# Fitting a minibinder to a nonpolar helical surface

Nonpolar side chains favor burial, whereas charged ones pay a price for leaving water. A site containing both asks a binder to cover the first kind while accommodating the second. The target here, a plant O-methyltransferase dimerisation domain-containing protein from apple (Malus domestica), presented such a mixture along its helices.

Target sequence: MGSTGEAQTTPTQVSDEETNLFAMQLVNAPFLPIVLKAALELDLLEIMAKAGLGTFVSPTDLASQLPTKNPDDPVMLDRMMHLLVSYSILTYSLSMLPDDNVERLYGLGPICKFLT

Starting 93-residue minibinder: ESAAEKFLKFIEKLAEKYPTEKSRKALKAAKKIFKKYRKKYPPGEESEEADLYAMAEMYEVWAEIFPEFREEFLENARLAYWLAFGLEEEESQ

Folding the sequences together gives this model.
């Protein structure tokens, strides 16, 4: 009698769910340790700490402090920082830009005291 | 053991846990890409940026295999390429 709630668990649906679980885990791992190491080598956590604990920094401002000035740096830093937020290493807040676009600002999370 | 080798071993274990057609295809593609990079950078000539290039290519192929995660994989690929360039420039100083 209770089997009707499980009617969508066909062999094809189980394979699709396993495929999605595989892909989800593949998206993030083991990329995080590499991303974190790179953030440390670029001194990003130190730059953010110098801005002040509890302060949020834009990807554009962070990019201006790198030794290279690649035009893609703000976009790539945003993607890297957002990954670190998903693992609770960083935190973020949203800031409204003049053109009604939204920008993420990043700050140090609690775990960073163990990394700095 | 290089970061790319650790990455491949993780993918192998994950494919065993979820043995689907697409997971096997993803693993096969990763092995092919890794084999290409091993020929270009034999043992003793590995580098972190070469590993990142290999991983970026894997992400690009996976974006086609898993269209539901296409944007996430492509974002990871672009980040891996960017990190490889950033590390290369940092070490050149």
């Amino acid at each position: 009698m209770g089997s009707t709630g499980e009617a969508q668990t066909t062999p094809t649906q189980v394979s699709d769910e396993e495929t999605n679980l595989f892909a989800m885990q593949l998206v993030n791992a083991p990329f995080l340790p590499i991303v974190l190491k790179a953030a440390l080598e670029l001194d990003l956590l130190e730059i953010m700490a110098k801005a002040g604990l509890g302060t949020f920094v834009s990807p554009t401002d962070l990019a201006s402090q790198l030794p290279t000035k690649n035009p893609d740096d703000p976009v790539m830093l945003d993607r890297m920082m957002h990954l670190l937020v998903s693992y609770s290493i960083l935190t973020y807040s949203l800031s409204m830009l003049p053109d009604d676009n939204v920008e993420r600002l990043y700050g140090l999370g609690p775990i960073c005291k163990f990394l700095t | 053991e290089s970061a790319a080798e650790k990455f491949l071993k993780f993918i192998e274990k994950l494919a065993e846990k979820y043995p689907t057609e697409k997971s096997r295809k993803a693993l096969k593609a990763a092995k092919k890409i890794f084999k290409k990079y091993r020929k270009k950078y034999p043992p003793g000539e590995e580098s972190e940026e070469a590993d990142l290039y290999a991983m970026a290519e894997m992400y690009e192929v996976w974006a086609e295999i898993f269209p539901e995660f296409r944007e996430e994989f492509l974002e990871n690929a672009r980040l891996a390429y960017w990190l490889a360039f950033g590390l290369e420039e940092e070490e050149s100083q």

All structures and binding outcomes were computed, not measured. Each variant was made by mutating the baseline, the best binder so far, and mutations were carried forward only when a variant replaced it.

## p.Phe7Glu/p.Ser23Glu

Binder Phe7, in helix 1, lay against target Pro30, and Ser23, in helix 2, against target Phe22. With both changed to glutamate, binding was predicted to be poorer. No reliable binding arrangement emerged, perhaps because two carboxylates now faced nonpolar rings.

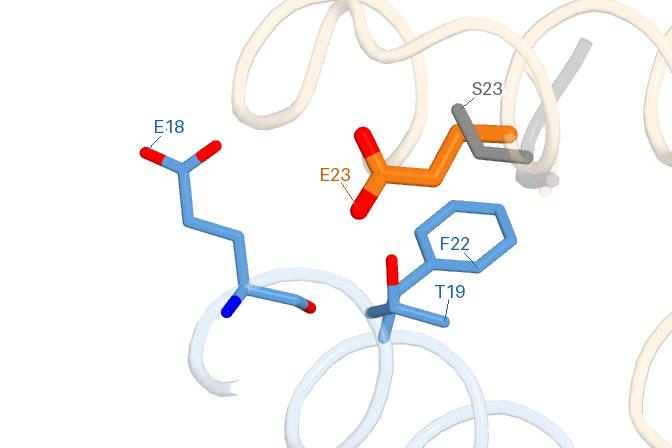
p.Ser23Glu near target Glu18, Thr19 and Phe22, with the old side chain gray, the new one orange and target residues blue. Only one of the repeated predictions is pictured each time, with dashes for its possible hydrogen bonds; some don't hold up in repeat predictions, and the text doesn't count them.

## p.Thr20Val/p.Leu83Glu

The binder's loop residue Thr20 touched target Glu18 and hydrogen-bonded to Thr19, while Leu83, in helix 4, met target Val35 and Ala38. The edited binder was expected to bind less strongly. Its placement was uncertain, but removing a hydroxyl and putting charge against a nonpolar patch were both plausible costs.

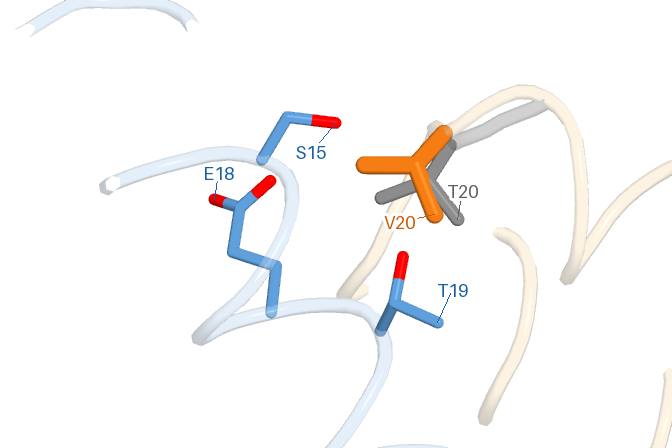
p.Thr20Val near target Ser15, Glu18 and Thr19, with the variant laid onto the baseline's pose.

## p.Glu72Asp/p.Arg78His/p.Trp82Lys/p.Leu83Gln

In helix 4, Glu72 touched target Val27, Arg78 target Met76, and Leu83 target Val35 and Ala38. Trp82 reached target Leu42, Leu66, Met76, Leu77 and Met80 and hydrogen-bonded to Asp73. Predicted affinity fell sharply, and the model could not place the binder with confidence. Replacing two hydrophobic anchors with polar chains probably contributed.

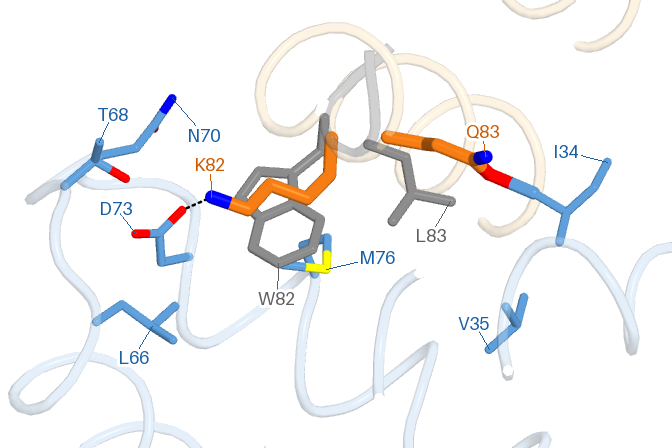
p.Trp82Lys/p.Leu83Gln near target Ile34, Val35, Leu66, Asp73 and Met76.

## p.Phe7Met/p.Phe10Ala

Both phenylalanines of helix 1 contacted target Pro30, and Phe10 also met Ala29. With these mutations, binding was likely to be better, and the variant became the baseline. The binder shifted: Met7 kept target Pro30, Ala10 met Leu26 and Val27, and binder Lys17 gained target Phe22. Removing bulky rings may have let the helix settle differently.

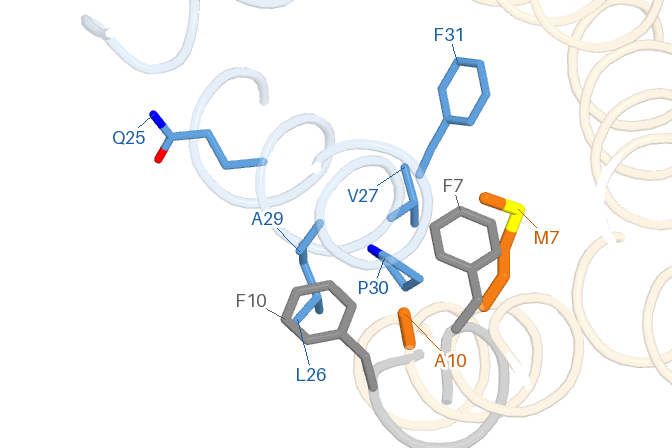
p.Phe7Met/p.Phe10Ala near target Leu26, Val27, Ala29 and Pro30.

## p.Lys6Met/p.Trp62Phe

Lys6, in helix 1, rested on target Pro30, and Trp62, in helix 3, on target Val27. So edited, the binder was predicted to bind less strongly, and the baseline stood. Both replacements kept their partners, although binder Lys17 lost target Phe22. These contacts did not clearly explain the decline.

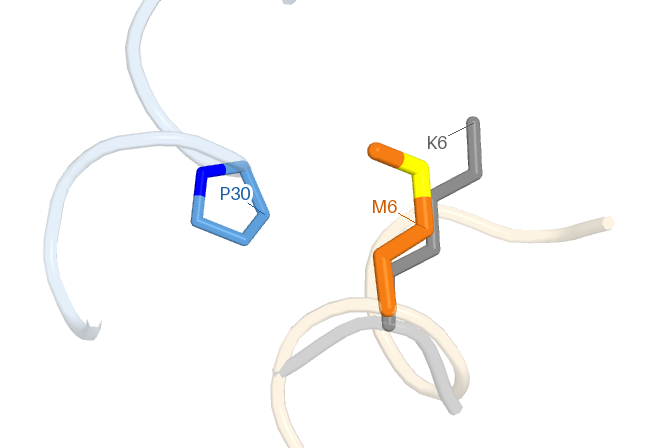
p.Lys6Met beside target Pro30.

## p.Leu14Tyr/p.Glu90Arg

Leu14, in helix 1, touched target Ala23 and Leu26; Glu90, in helix 4, had no steady partner. Computed affinity stayed about level, so neither mutation was kept. Tyr14 met target Thr19 and Ala23, and Arg90 formed a salt bridge with target Glu41. Exposed ion pairs compete with water, which may explain why this one brought no evident gain.

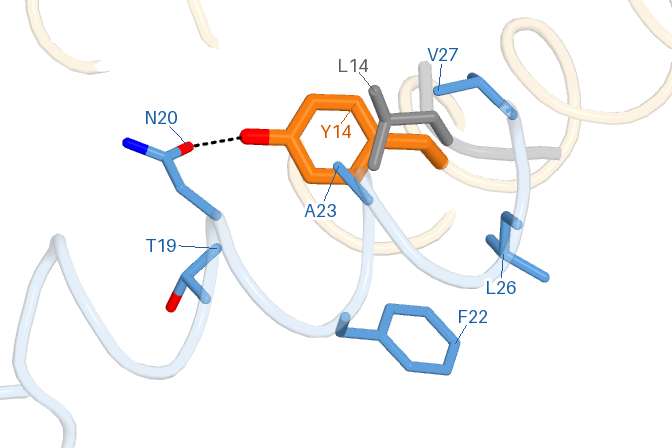
p.Leu14Tyr near target Thr19, Phe22, Ala23 and Leu26.

## p.Ala3Glu/p.Glu48Gln

Ala3, in helix 1, grazed target Pro30 and Ile34. Glu48, in helix 3, touched target Ile34 and formed a salt bridge with Lys37. After both changes, binding was likely to be comparable, leaving the baseline in place. Both new residues contacted target Ile34, and Gln48 hydrogen-bonded to target Lys37, suggesting that a neutral partner could serve there.

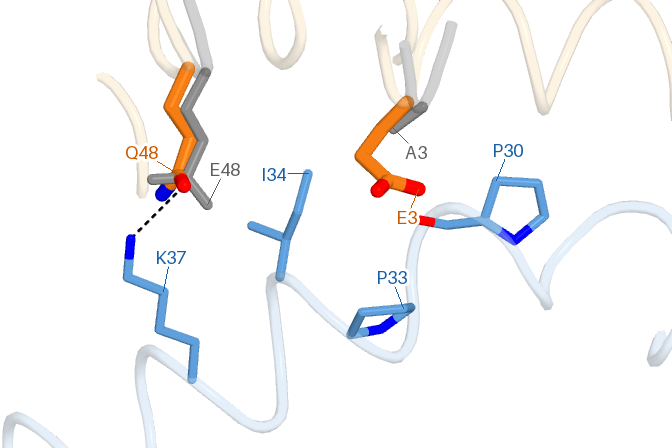
p.Ala3Glu/p.Glu48Gln near target Pro30, Ile34 and Lys37.

## p.Met55Phe/p.Met58Phe/p.Trp62Phe/p.Glu90Ala

In helix 3, Met55 touched target Phe31 and Trp62 target Val27; Met58 and the more distant Glu90 lacked steady partners. This binder was expected to bind more strongly and became the baseline.

Phe55 spanned target Pro30, Phe31 and Ile34, and Phe62 retained Val27. Phe58 had no lasting target contact, and Ala90 only brushed target Leu42. Broader nonpolar coverage by Phe55 was a plausible explanation, though it was not tested alone. Notably, p.Trp62Phe had now accompanied both a predicted loss and a predicted gain.

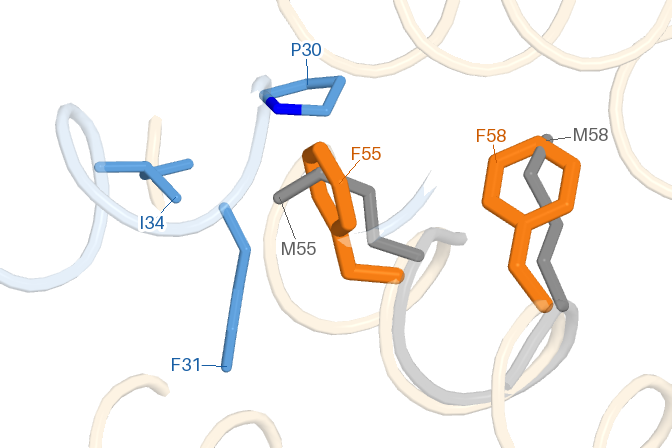
p.Met55Phe/p.Met58Phe with target Pro30, Phe31 and Ile34, the old binder laid onto the variant's pose.

## p.Thr20Asn/p.Leu52Trp/p.Trp82Phe/p.Glu89Gln

Thr20 grazed target Thr19, and Leu52, in helix 3, touched target Ile34. In helix 4, Trp82 contacted target Met76 and Leu77 and hydrogen-bonded to Asp73, while Glu89 hydrogen-bonded to target Thr68. Predicted affinity went down, and the variant was dropped.

Asn20 hydrogen-bonded to target Thr19, and Trp52 added target Phe31 and Val35. However, both helix 4 hydrogen bonds disappeared, and Phe82 no longer reached target Leu77. Phenylalanine lacks the indole NH donor, and these losses may have outweighed the gains.

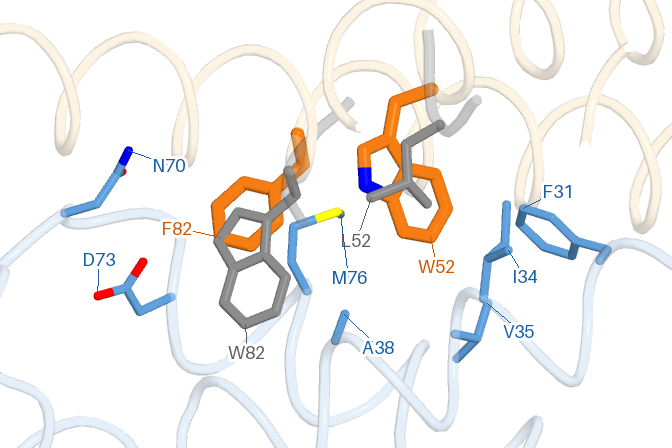
p.Leu52Trp/p.Trp82Phe near target Phe31, Ile34, Val35, Asp73 and Met76.

## p.Tyr59Trp/p.Phe66Trp

Tyr59, in helix 3, lay against target Val27 and Phe31 and hydrogen-bonded to the Val27 backbone. The loop residue Phe66 touched target Ala23. With tryptophan at both positions, binding was likely to be much poorer, and the baseline stood. Trp59 kept only target Phe31, and Trp66 had no steady partner. The larger rings apparently fitted badly, and position 59 lost its bonding hydroxyl.

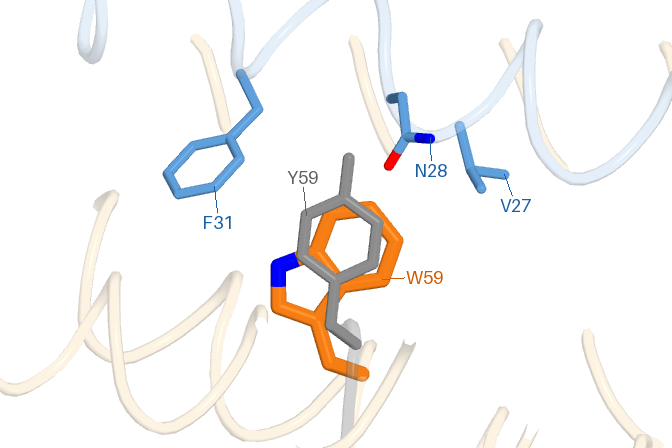
p.Tyr59Trp near target Val27, Asn28 and Phe31.

## p.Phe62Leu/p.Phe73Asn/p.Glu75Gln/p.Ala80Asn

Phe62 contacted target Val27. In helix 4, Phe73 covered target Met24 and Val27, Glu75 formed a salt bridge with target Arg79, and Ala80 touched target Phe31. The edited binder was predicted to bind far less strongly and was discarded. It shifted position, Leu62 moved to target Leu26, and the salt bridge vanished. Both asparagines made only glancing contact, suggesting that amides suited this nonpolar surface poorly.

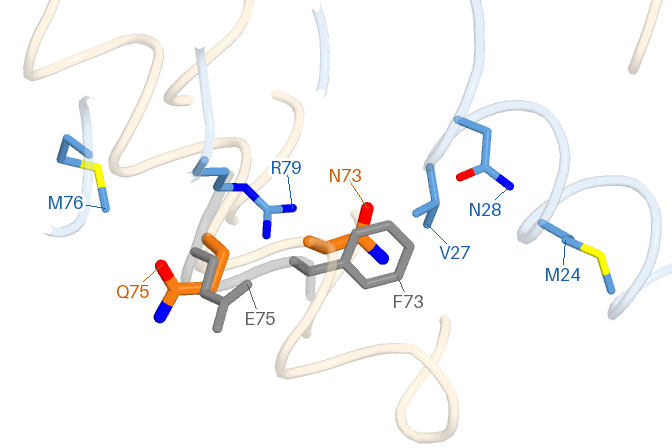
p.Phe73Asn/p.Glu75Gln near target Met24, Val27 and Arg79.

## p.Phe69Tyr/p.Trp82Leu

The loop residue Phe69 touched target Asn20 and Met24, while Trp82 engaged target Asp73, Met76 and Leu77. Computed affinity dropped steeply, so the baseline remained. Tyr69 kept both partners, but Leu82 met target Asp72, Val75 and Met76, losing Leu77 and the Asp73 hydrogen bond. Position 82 was the likelier cause, implying that hydrophobicity alone could not replace the indole.

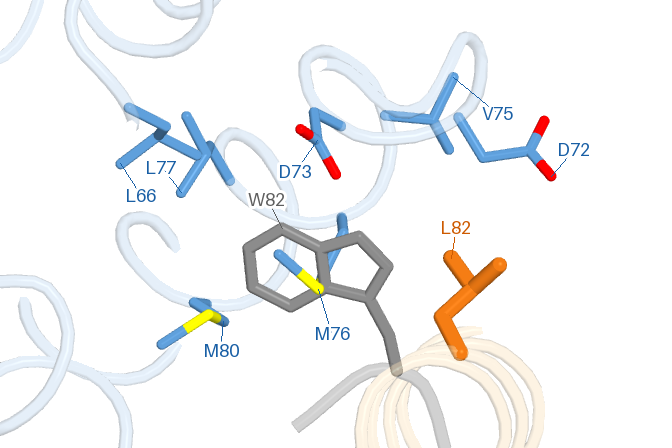
p.Trp82Leu near target Asp72, Asp73, Val75, Met76 and Leu77.

## p.Leu14Ile/p.Lys22Arg/p.Glu68Leu/p.Glu89Asp

Leu14 contacted target Phe22 and Ala23. Lys22, in helix 2, grazed target Asn20, to which the loop residue Glu68 hydrogen-bonded; Glu89 bonded to target Thr68. With these mutations, binding was likely to be poorer, and none was retained. Ile14 traded target Phe22 for Leu26, and Arg22 lost contact. Both hydrogen bonds disappeared, a plausible cost: leucine has no polar group, and aspartate may have been too short.

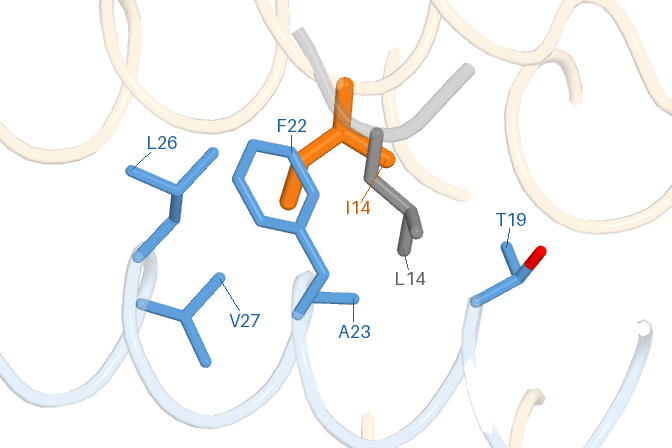
p.Leu14Ile near target Phe22, Ala23 and Leu26.

## p.Ile11Thr/p.Val61Ala

Ile11, in helix 1, rested on target Val27, whereas Val61, in helix 3, had no steady target contact. This binder was expected to bind more strongly and became the baseline. Thr11 only skimmed target Val27, and Ala61 gained no partner. The contacts did not explain the improvement, though smaller side chains may have eased the binder's own packing.

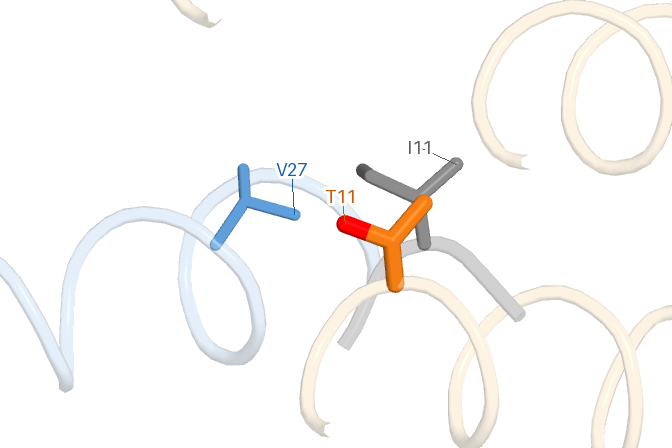
p.Ile11Thr beside target Val27.

## p.Lys6Arg/p.Glu75Ser

Lys6 lightly touched target Pro30, and Glu75 lay against target Arg79. Predicted affinity was essentially flat, and the baseline was kept. Arg6 remained marginal, while Ser75 hydrogen-bonded to target Arg79 as binder Asn76 lost its own bond to that residue. The exchange may have balanced out.

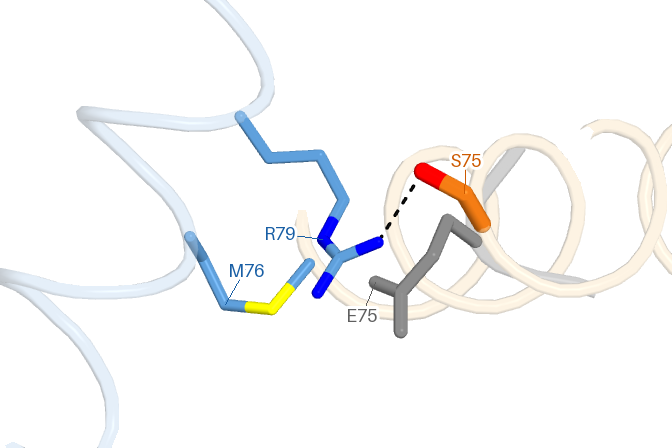
p.Glu75Ser near target Met76 and Arg79.

## p.Glu21Gly/p.Leu79Phe

Glu21, in helix 2, had no steady partner. Leu79, in helix 4, sat among target Phe31, Val35, Arg79 and Met80. After both changes, binding was likely to be much poorer, and the variant was set aside. Phe79 kept those neighbors and added target Met76, but contacts along binder helix 1 rearranged. The ring may have crowded the site, or glycine may have loosened helix 2.

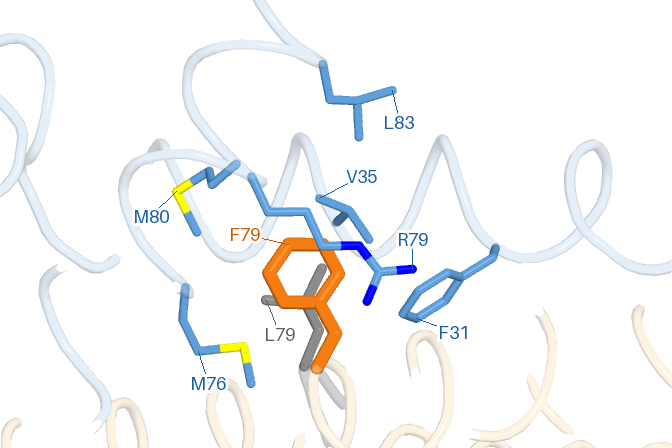
p.Leu79Phe among target Phe31, Val35, Met76, Arg79 and Met80.

## p.Glu48Gly/p.Leu87Gln

Glu48 touched target Lys37, close to the like-charged Glu41, and Leu87, in helix 4, contacted target Leu42. So edited, the binder was predicted to bind less strongly, and the baseline stood. Neither replacement held a target contact, and binder Leu83 lost target Val35. Lost packing probably outweighed any relief of charge repulsion.

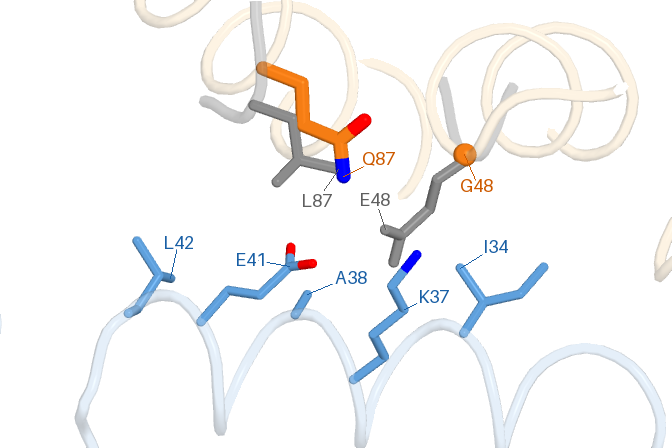
p.Glu48Gly/p.Leu87Gln near target Lys37, Glu41 and Leu42.

## The resulting design

The best design carried p.Phe7Met/p.Phe10Ala/p.Ile11Thr/p.Met55Phe/p.Met58Phe/p.Val61Ala/p.Trp62Phe/p.Glu90Ala. It was predicted to bind far better than the starting binder, with a confidently modelled interface.

Final sequence: ESAAEKMLKATEKLAEKYPTEKSRKALKAAKKIFKKYRKKYPPGEESEEADLYAFAEFYEAFAEIFPEFREEFLENARLAYWLAFGLEEAESQ

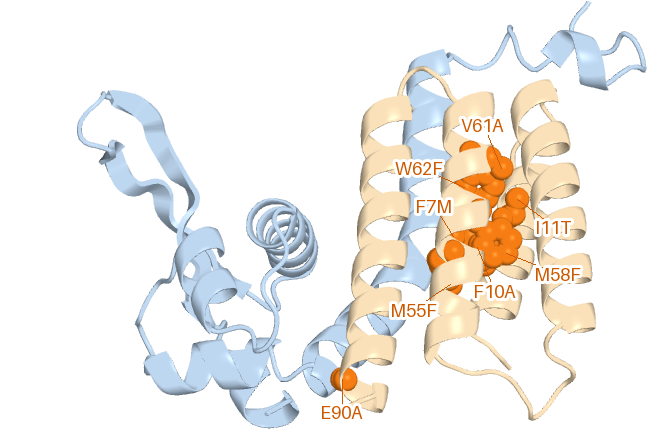
The final complex, with the target pale blue, the binder pale orange and side chains differing from the start as orange spheres.

## What this target wants from a binder

The predictions favored well-fitted nonpolar coverage, mainly from helices 3 and 4. Binder Phe55 covered target Pro30, Phe31 and Ile34, while Phe62 and Phe73 met target Val27. Leucines at binder positions 79, 83 and 87 followed the surface from target Phe31 through Val35 to Leu42. In helix 1, smaller residues at positions 7, 10 and 11 accompanied predicted gains.

Two binder aromatics combined packing with hydrogen bonding: Tyr59 bonded to the target's Val27 backbone and Asn28, and Trp82 to target Asp73. Every variant replacing either fared worse. Binder positions 48 and 75, facing target Lys37 and Arg79, appeared to tolerate neutral polar partners.

Because mutations were always tested together, individual assignments remained inferences. Within that limit, the predictions argued against polar residues at binder positions 73, 80, 83 and 87, larger rings at 59, 66 and 79, and glycine within helices. Extra contacts alone did not ensure better predicted binding.